The target is the plasmid stabilization system protein ParE from Cruoricaptor ignavus: MDFSWKSIIRPSAYLDIEEAADYYFAIEPKLARRFIISFHKTVEKILVNPLGYEIKFSGKIRTVLVKNFPYKIYFVVMDETVVILAVLHAKSLREKRFLDL

The starting antibody Fv, numbered sequentially along each chain: VH: EVQLQQSGPELVKPGASVKMSCKASGYTFTSYIIHWNKQSHGKSLEWIGYIGSDGDNIGYNHKFKGKATLTVDKSSSTAYMDVRTLTSEDSAVYYCGRQVGSTIRYWGQGTTLTVSS VL: DVLMTQTPLSLPVSLGDQASISCRSSQTSLEDLTYLFLEWYLQKPGQSPKLLIYKASRRASGVPDRFSGSGSGTDFTLKISRVEAEDLGVYYCFQSLYEPNTFGGGTKLEIK

Structure prediction before any mutation:
């Protein structure tokens, strides 16, 4: 492998991360920090082999659980880049918007 | 409306302990986090730690672990901070603050602690 | 521990001037998400601190729109577009991403 994958987080995914971090911060500040760290580490794992994750939506959107948290990262692979589209609770009804793409 | 009423000023001798209080008023039917901060005269604020309203979810700044102890009394909606083995370096104004979301939204008026021989 | 470096330490102004206060974090890991945990507080003489800005750029309720926050990564700025007498006091930046949470050293906004 002579190249490395890069990630881009869309603005809407930053808002998702904010919402999740606020939820955990309200329970305990340490949980918000742990969530942010786990999110970062999960993205690092995606970047090792992003094509190794099964396509789940719209013929292109892949998902993975954030390690130790009930949140899924939704992403697409474009050229050499992982584009993070959303970060939603695993039971969120909001993922239905990807069925309409 | 949430208000935080802190206990009055304390003048104590070195080596003693002091326990100061922070009483929340308003509605409290949900769990919340109380933060404590220290401000020595003419200095910046220094974060001490936090405690959840149920007496769990406790975090300390390592500089204050063993020096300050945070507790709560759920029935009176009162948080406490016990500062032990007092020295002149403990002289400061101590603030409690109630967290809303990710911020310290409501602040008490401060408790002035003076440690003097 | 994360050091939050504020500059300047003292900022003398005339009423109606623009003021700009800088806050720099010593920690670079997770820097693209640090803004979510970055706040500005104002402490007027003899008063408790009060929240002005949270998430680097969002005004707290009741804060006039002459206050604005910006920044990302490790560098953050608070601006006051037209200083008024009630804006005088000490401004603190604060981060709550890393333990221990840390305040900046403060910037005293005062009249020339």
């Amino acid at each position: 492998m002579d190249f490395s994958w890069k990630s881009i987080i869309r603005p809407s995914a930053y808002l998702d991360i904010e919402e999740a971090a606020d939820y955990y911060f309200a329970i305990e500040p340490k949980l918000a920090r742990r969530f942010i760290i786990s999110f970062h580490k999960t993205v690092e794992k995606i970047l090792v082999n992003p094509l190794g994750y099964e396509i789940k939506f719209s013929g292109k959107i892949r998902t993975v659980l954030v390690k130790n948290f009930p949140y899924k990262i939704y992403f697409v692979v474009m050229d050499e880049t992982v584009v993070i589209l959303a970060v939603l609770h695993a039971k969120s009804l909001r993922e239905k918007r990807f069925l309409d793409l | 409306e949430v208000q935080l009423q802190q206990s009055g000023p304390e003048l104590v001798k070195p080596g003693a302990s002091v326990k100061m209080s922070c009483k929340a008023s308003g509605y409290t039917f949900t769990s919340y986090i109380i933060h404590w901060n220290k401000q020595s005269h003419g200095k910046s604020l220094e974060w001490i730690g936090y405690i959840g309203s149920d007496g769990d979810n406790i975090g300390y700044n390592h500089k204050f672990k063993g020096k300050a102890t945070l507790t709560v009394d759920k029935s009176s909606s009162t948080a406490y901070m016990d500062v032990r083995t007092l020295t002149s370096e403990d002289s400061a104004v101590y603030y409690c603050g109630r967290q809303v979301g990710s911020t310290i939204r409501y602040w008490g008026q401060g408790t002035t602690l003076t440690v003097s021989s | 521990d994360v050091l939050m470096t504020q500059t300047p330490l003292s900022l003398p102004v005339s009423l109606g001037d623009q003021a700009s206060i800088s806050c720099r974090s010593s920690q670079t890991s997770l820097e693209d998400l640090t803004y979510l945990f970055l706040e500005w507080y104002l402490q007027k003489p003899g008063q408790s601190p009060k929240l002005l800005i949270y998430k680097a750029s969002r005004r707290a309720s009741g804060v006039p729109d002459r206050f604005s926050g910006s920044g990302s990564g490790t560098d953050f700025t608070l601006k006051i577009s037209r200083v008024e007498a009630e804006d005088l006091g000490v401004y603190y930046c604060f981060q709550s991403l890393y333990e221990p949470n840390t305040f900046g050293g403060g910037t005293k906004l005062e009249i020339k």

All structures and changes in binding described here are computed predictions, not measurements.

The first mutant is light-chain D32N/Y35F/K55R. Light-chain D32 grazes target I9 and Y14, Y35 rests on target Y14, and K55 forms salt bridges with target E18 and D22. Introduced into this binder, the trio is a large setback for predicted binding. No reliable bound structure emerges, so contacts cannot show which of these conservative replacements is responsible.

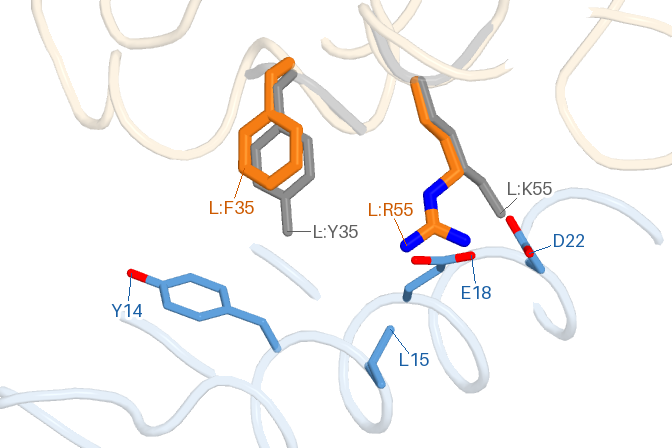
Light-chain K55R and Y35F overlaid on the starting pose near target Y14, L15, E18 and D22, with old side chains gray, new ones orange and target residues blue. In every panel, a dashed line is a polar contact in that particular model; the description keeps to bonds found in a majority of the models.

Heavy-chain Q99Y replaces a glutamine that lies against target F25 and hydrogen-bonds to its backbone. The thing to know about Q99Y is that it greatly weakens the modelled interaction. The antibody's placement becomes uncertain, perhaps because a bulky, rigid tyrosine cannot reproduce the glutamine's bond.

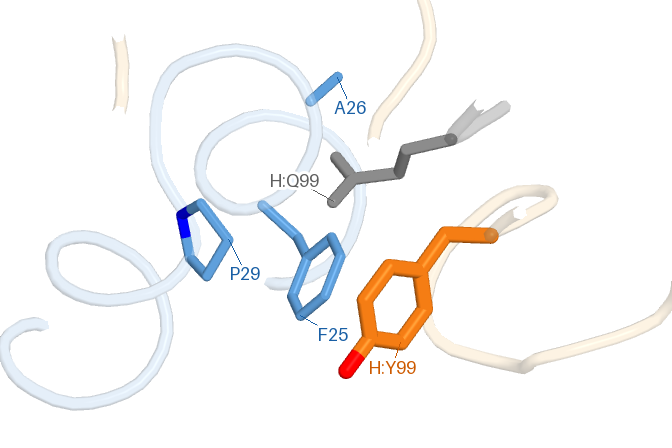
Heavy-chain Q99Y with target F25, A26 and P29.

Light-chain L97R changes a leucine that contacts target I36. For predicted binding, it is very harmful. There is no dependable complex to inspect, but a charged group is probably a poor partner for that nonpolar side chain.

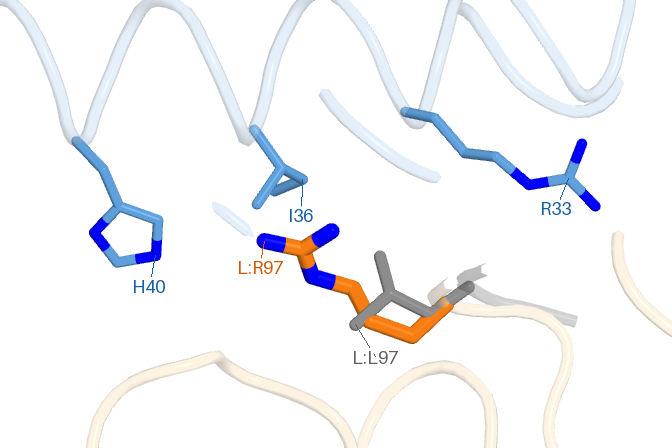
Light-chain L97R with target R33, I36 and H40.

Light-chain F37V removes a ring that touches both target F25 and I36. The computed result is a steep regression from the working design, which is still the starting antibody. Valine reaches only F25, and although some contacts form elsewhere, heavy-chain Y50 lets go of target E28. Spanning the two hydrophobic residues seems to take a large side chain.

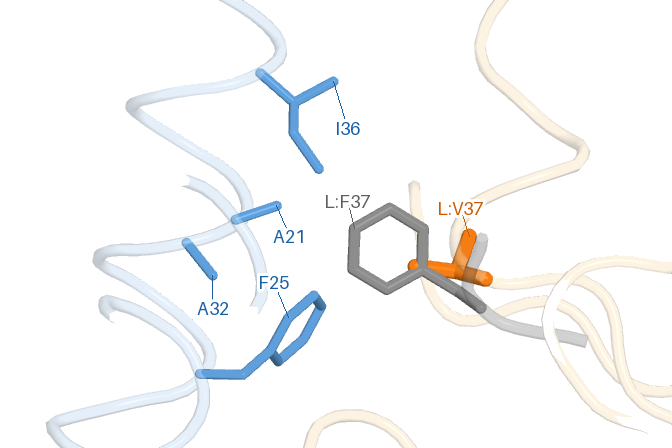
Light-chain F37V with target A21, F25, A32 and I36.

Light-chain L33A/L97M alters two leucines, the first nestled among target Y14, I17, I36 and F39, the second against target I36. The pair is a major setback for predicted binding. No clear binding position remains. Alanine probably leaves the hydrophobic patch underfilled, though methionine may share the blame.

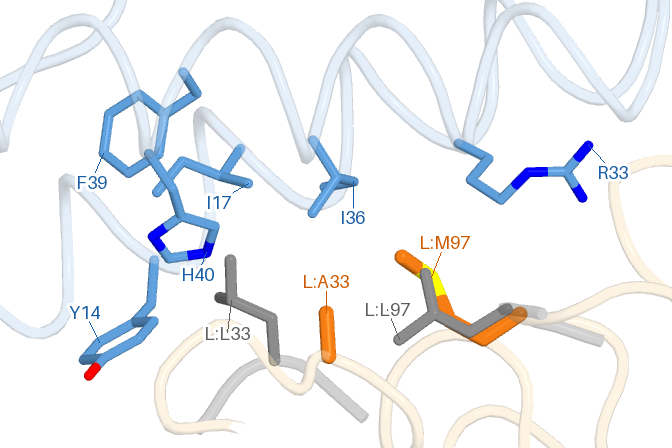
Light-chain L33A/L97M with target Y14, I17, R33, I36, F39 and H40.

Heavy-chain G101K comes with light-chain L97F. The glycine only brushes target F25 and A26, while the leucine meets target I36. Together, the replacements strengthen the modelled interaction, and this mutant becomes the working design. The lysine lies against target D22 and the phenylalanine covers target R33 and I36, though several polar contacts disappear elsewhere. Broader packing and a positive charge near an acid could each help.

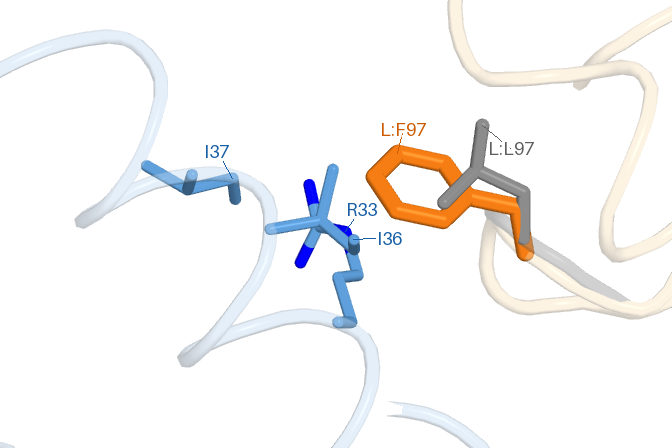
Light-chain L97F with target R33, I36 and I37.

Next, heavy-chain I33V joins light-chain L33I/F97H. Heavy-chain I33 skims target residues 25 to 29, light-chain L33 fills the hydrophobic patch, and light-chain F97 covers target R33 and I36. For predicted binding, the combination is very harmful. It yields no trustworthy structure. Isoleucine's different branching or histidine's polarity might disturb the packing.

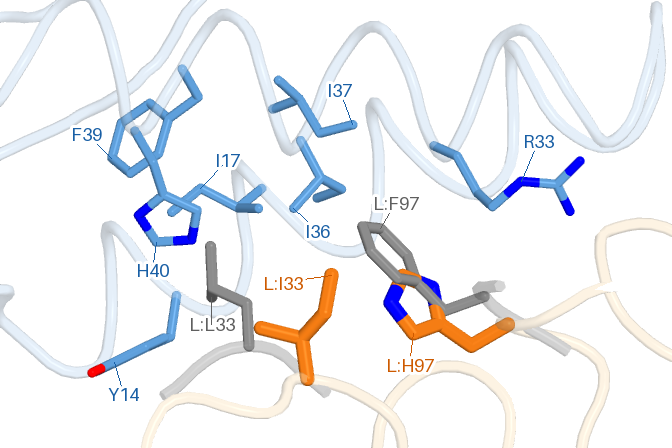
Light-chain L33I/F97H with target Y14, I17, R33, I36, I37, F39 and H40.

Light-chain K55A trims a lysine that now leans on target E18 and pairs with target D22. In the prediction, this mutant falls far below the working design. Its bound position is unresolved, but the result suggests that these two acids need a positive partner.

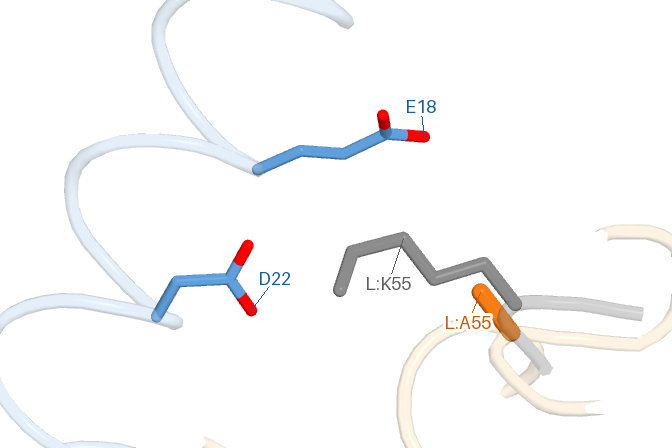
Light-chain K55A with target E18 and D22.

Light-chain Y35W/L36A enlarges the residue on target Y14 and shrinks the one on target E18. Introduced together, they are a large setback for computed binding. The tryptophan shifts to E18, the alanine makes no lasting contact, and light-chain L33 loses target F39. The bigger ring apparently cannot make up for the packing lost around it.

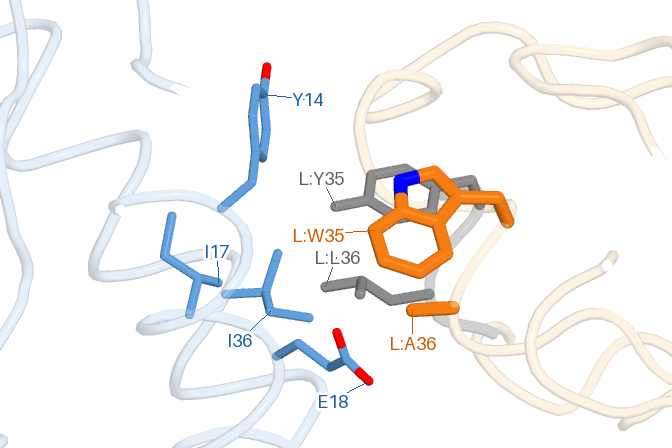
Light-chain Y35W/L36A with target Y14, I17, E18 and I36.

Light-chain D32R/K55R/F97Y replaces an aspartate now hydrogen-bonded to target H40, the lysine beside target E18 and D22, and the ring on target R33 and I36. This set weakens the predicted interaction. Yet light-chain R32 hydrogen-bonds to target S7, R55 pairs with both acids, and Y97 touches target I36 and I37 while bonding to H40. Heavy-chain Q99 and light-chain S96 both lose their packing against target F25, which may outweigh those gains.

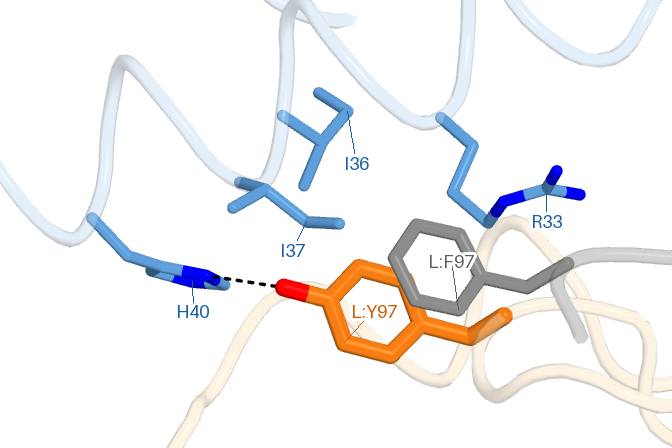
Light-chain F97Y with target R33, I36, I37 and H40.

Heavy-chain Q99A with light-chain F97L removes the glutamine bonded to target F25 and turns the ring on target R33 and I36 back into leucine. For modelled binding, this is very harmful. Alanine has no stable contact, and leucine keeps only I36. Leucine served in the starting antibody, so the lost backbone bond is a plausible culprit, though it is not tested alone here.

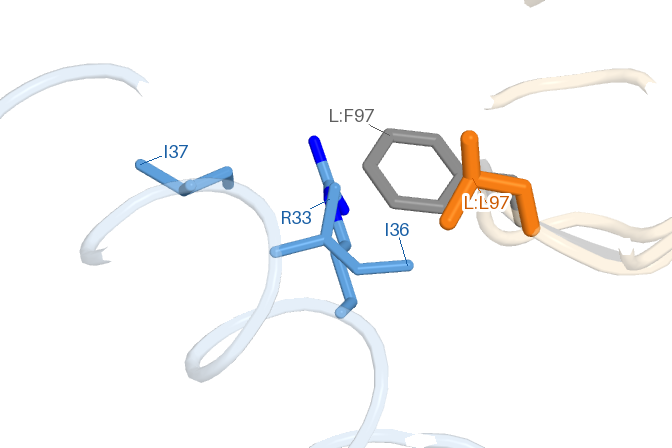
Light-chain F97L with target R33, I36 and I37.

Heavy-chain S102G and light-chain Y98D change a serine against target F25 and a tyrosine at the edge of target R33. The prediction is a sharp regression from the working design. Glycine hardly reaches F25, and aspartate forms no salt bridge with R33. Thinner packing or a looser heavy-chain loop could be the cause.

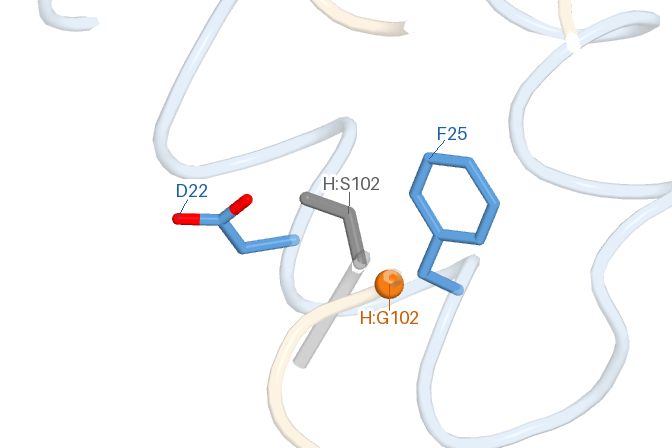
Heavy-chain S102G with target D22 and F25.

Heavy-chain I33F is combined with light-chain L30M/Y98N. The isoleucine skims target residues 25 to 29, the leucine sits on target H40, and the tyrosine grazes target R33. The three amount to a roughly neutral change for predicted binding and are not kept. Phenylalanine settles on target I27, E28 and P29, methionine adds target I36 and I37, and asparagine hydrogen-bonds to R33. Heavy-chain N57 loses its bond to target I27, but the contacts do not fully explain the lack of benefit.

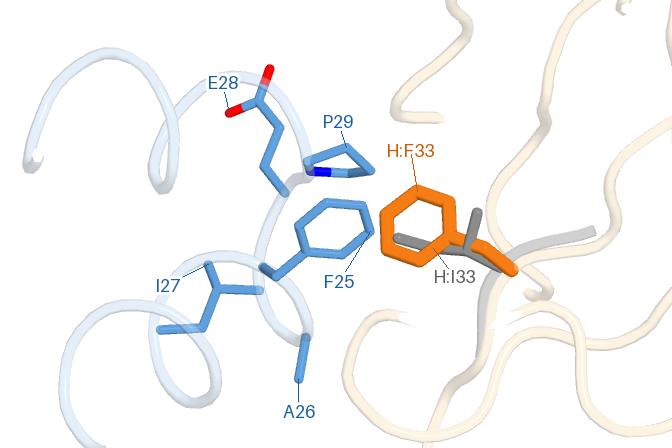
Heavy-chain I33F with target F25, A26, I27, E28 and P29.

Heavy-chain Y50P replaces a tyrosine resting on target P29. The thing to know about Y50P is that it severely weakens the computed interaction. Proline makes no consistent contact with the target, and its constrained backbone may also distort the start of CDR-H2.

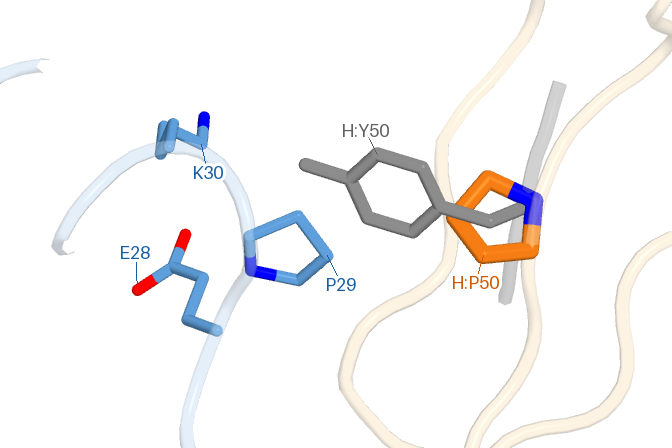
Heavy-chain Y50P with target E28, P29 and K30.

Heavy-chain Q99L with light-chain F37L/F97T changes the glutamine on target F25 and two rings that between them cover target F25, A32, R33 and I36. For predicted binding, the set is very harmful. The antibody docks differently, and none of the new residues holds a contact, probably because too much of the central interface is removed at once.

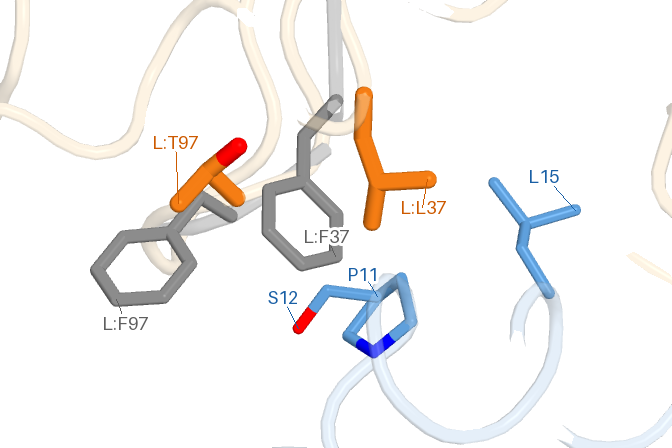
Light-chain F37L/F97T, with the earlier binder overlaid on the mutant's pose, and target P11, S12 and L15.

Heavy-chain G52K adds a side chain where glycine has no regular target contact. The prediction is an improvement on the working design, and the lysine is carried forward. It hydrogen-bonds to the backbone of target I27, taking over from heavy-chain N57. Its long reach and charged tip likely suit an exposed backbone carbonyl.

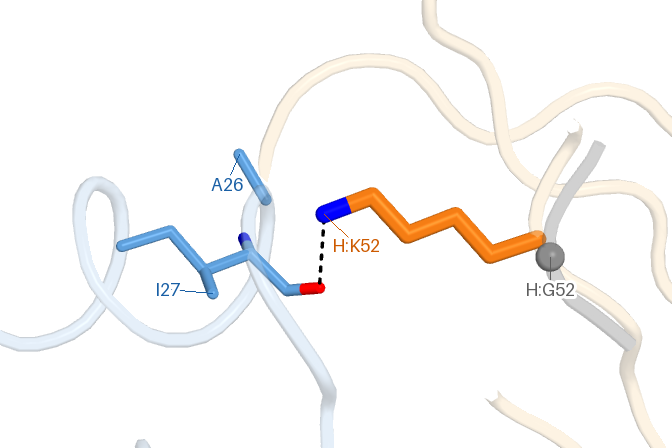
Heavy-chain G52K with target A26 and I27.

Light-chain L33F enlarges the leucine among target Y14, I17, I36 and F39. Introduced alone, it is about neutral for predicted binding, so the working design stays as it is. The ring touches the same residues, suggesting that the patch accepts either side chain.

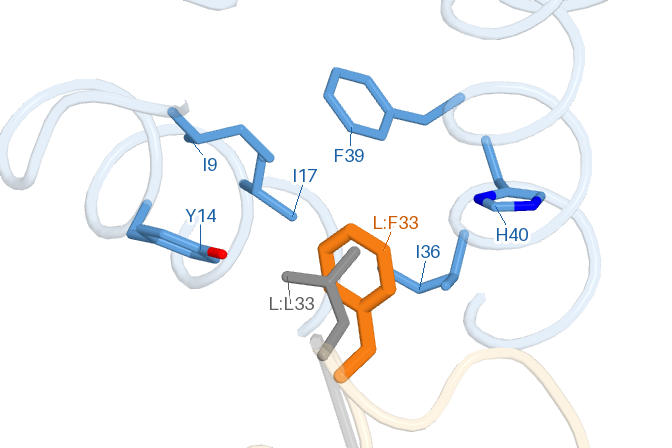
Light-chain L33F with target I9, Y14, I17, I36, F39 and H40.

Light-chain D32E/L33F/Y35P repeats that replacement while changing an aspartate that brushes target I9, Y14 and H40 and the tyrosine on target Y14. This combination strengthens the modelled interaction and is kept. The backbone of light-chain E32 hydrogen-bonds to target Y14, and light-chain F33 extends its packing to target I9. Proline scarcely meets Y14, but light-chain L36 now lies against it. Since L33F alone is neutral, the gain probably depends on one or both neighbours, perhaps through a reshaped loop.

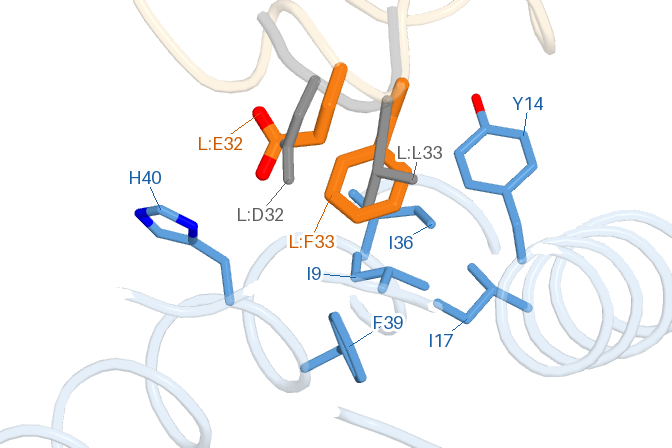
Light-chain D32E/L33F with target I9, Y14, I17, I36, F39 and H40.

That mutant is the best design overall, carrying heavy-chain G52K/G101K and light-chain D32E/L33F/Y35P/L97F. Its interface is modelled with confidence, and its predicted binding is far better than the starting antibody's.

Its sequence: VH: EVQLQQSGPELVKPGASVKMSCKASGYTFTSYIIHWNKQSHGKSLEWIGYIKSDGDNIGYNHKFKGKATLTVDKSSSTAYMDVRTLTSEDSAVYYCGRQVKSTIRYWGQGTTLTVSS VL: DVLMTQTPLSLPVSLGDQASISCRSSQTSLEEFTPLFLEWYLQKPGQSPKLLIYKASRRASGVPDRFSGSGSGTDFTLKISRVEAEDLGVYYCFQSFYEPNTFGGGTKLEIK

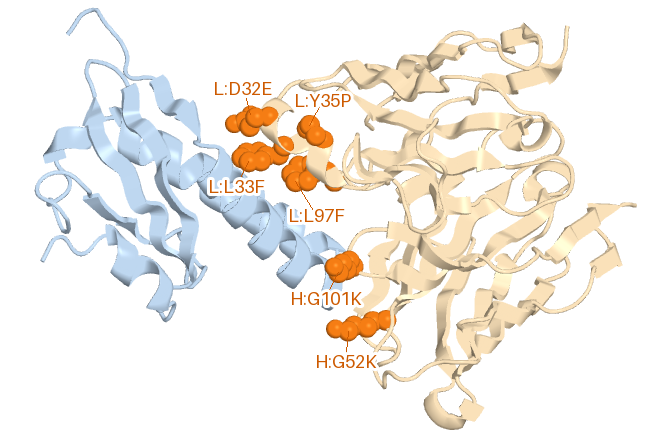
The whole final complex, with the target pale blue, the binder pale orange and side chains that differ from the start as orange spheres.

Against this target, the predictions favor large hydrophobic side chains along the helical face. That means leucine or phenylalanine at light-chain 33 among target Y14, I17, I36 and F39, and phenylalanine at light-chain 37 to span target F25 and I36. Phenylalanine also appears to suit light-chain 97, over target R33 and I36, although its gain comes jointly with heavy-chain G101K.

Around that core, they favor well-placed polar groups: lysine at light-chain 55, supported by light-chain R58, facing the acidic patch of target E18 and D22; glutamine at heavy-chain 99 for the backbone of target F25; lysine at heavy-chain 52 for the backbone of target I27; and tyrosine at heavy-chain 50 against target E28 and P29.

They disfavor shrinking the hydrophobic core, putting arginine at light-chain 97, removing the charge at light-chain 55 and placing proline at heavy-chain 50. Extra contacts do not guarantee better predicted binding, and the mutants that loosen the packing around target F25 all fare worse.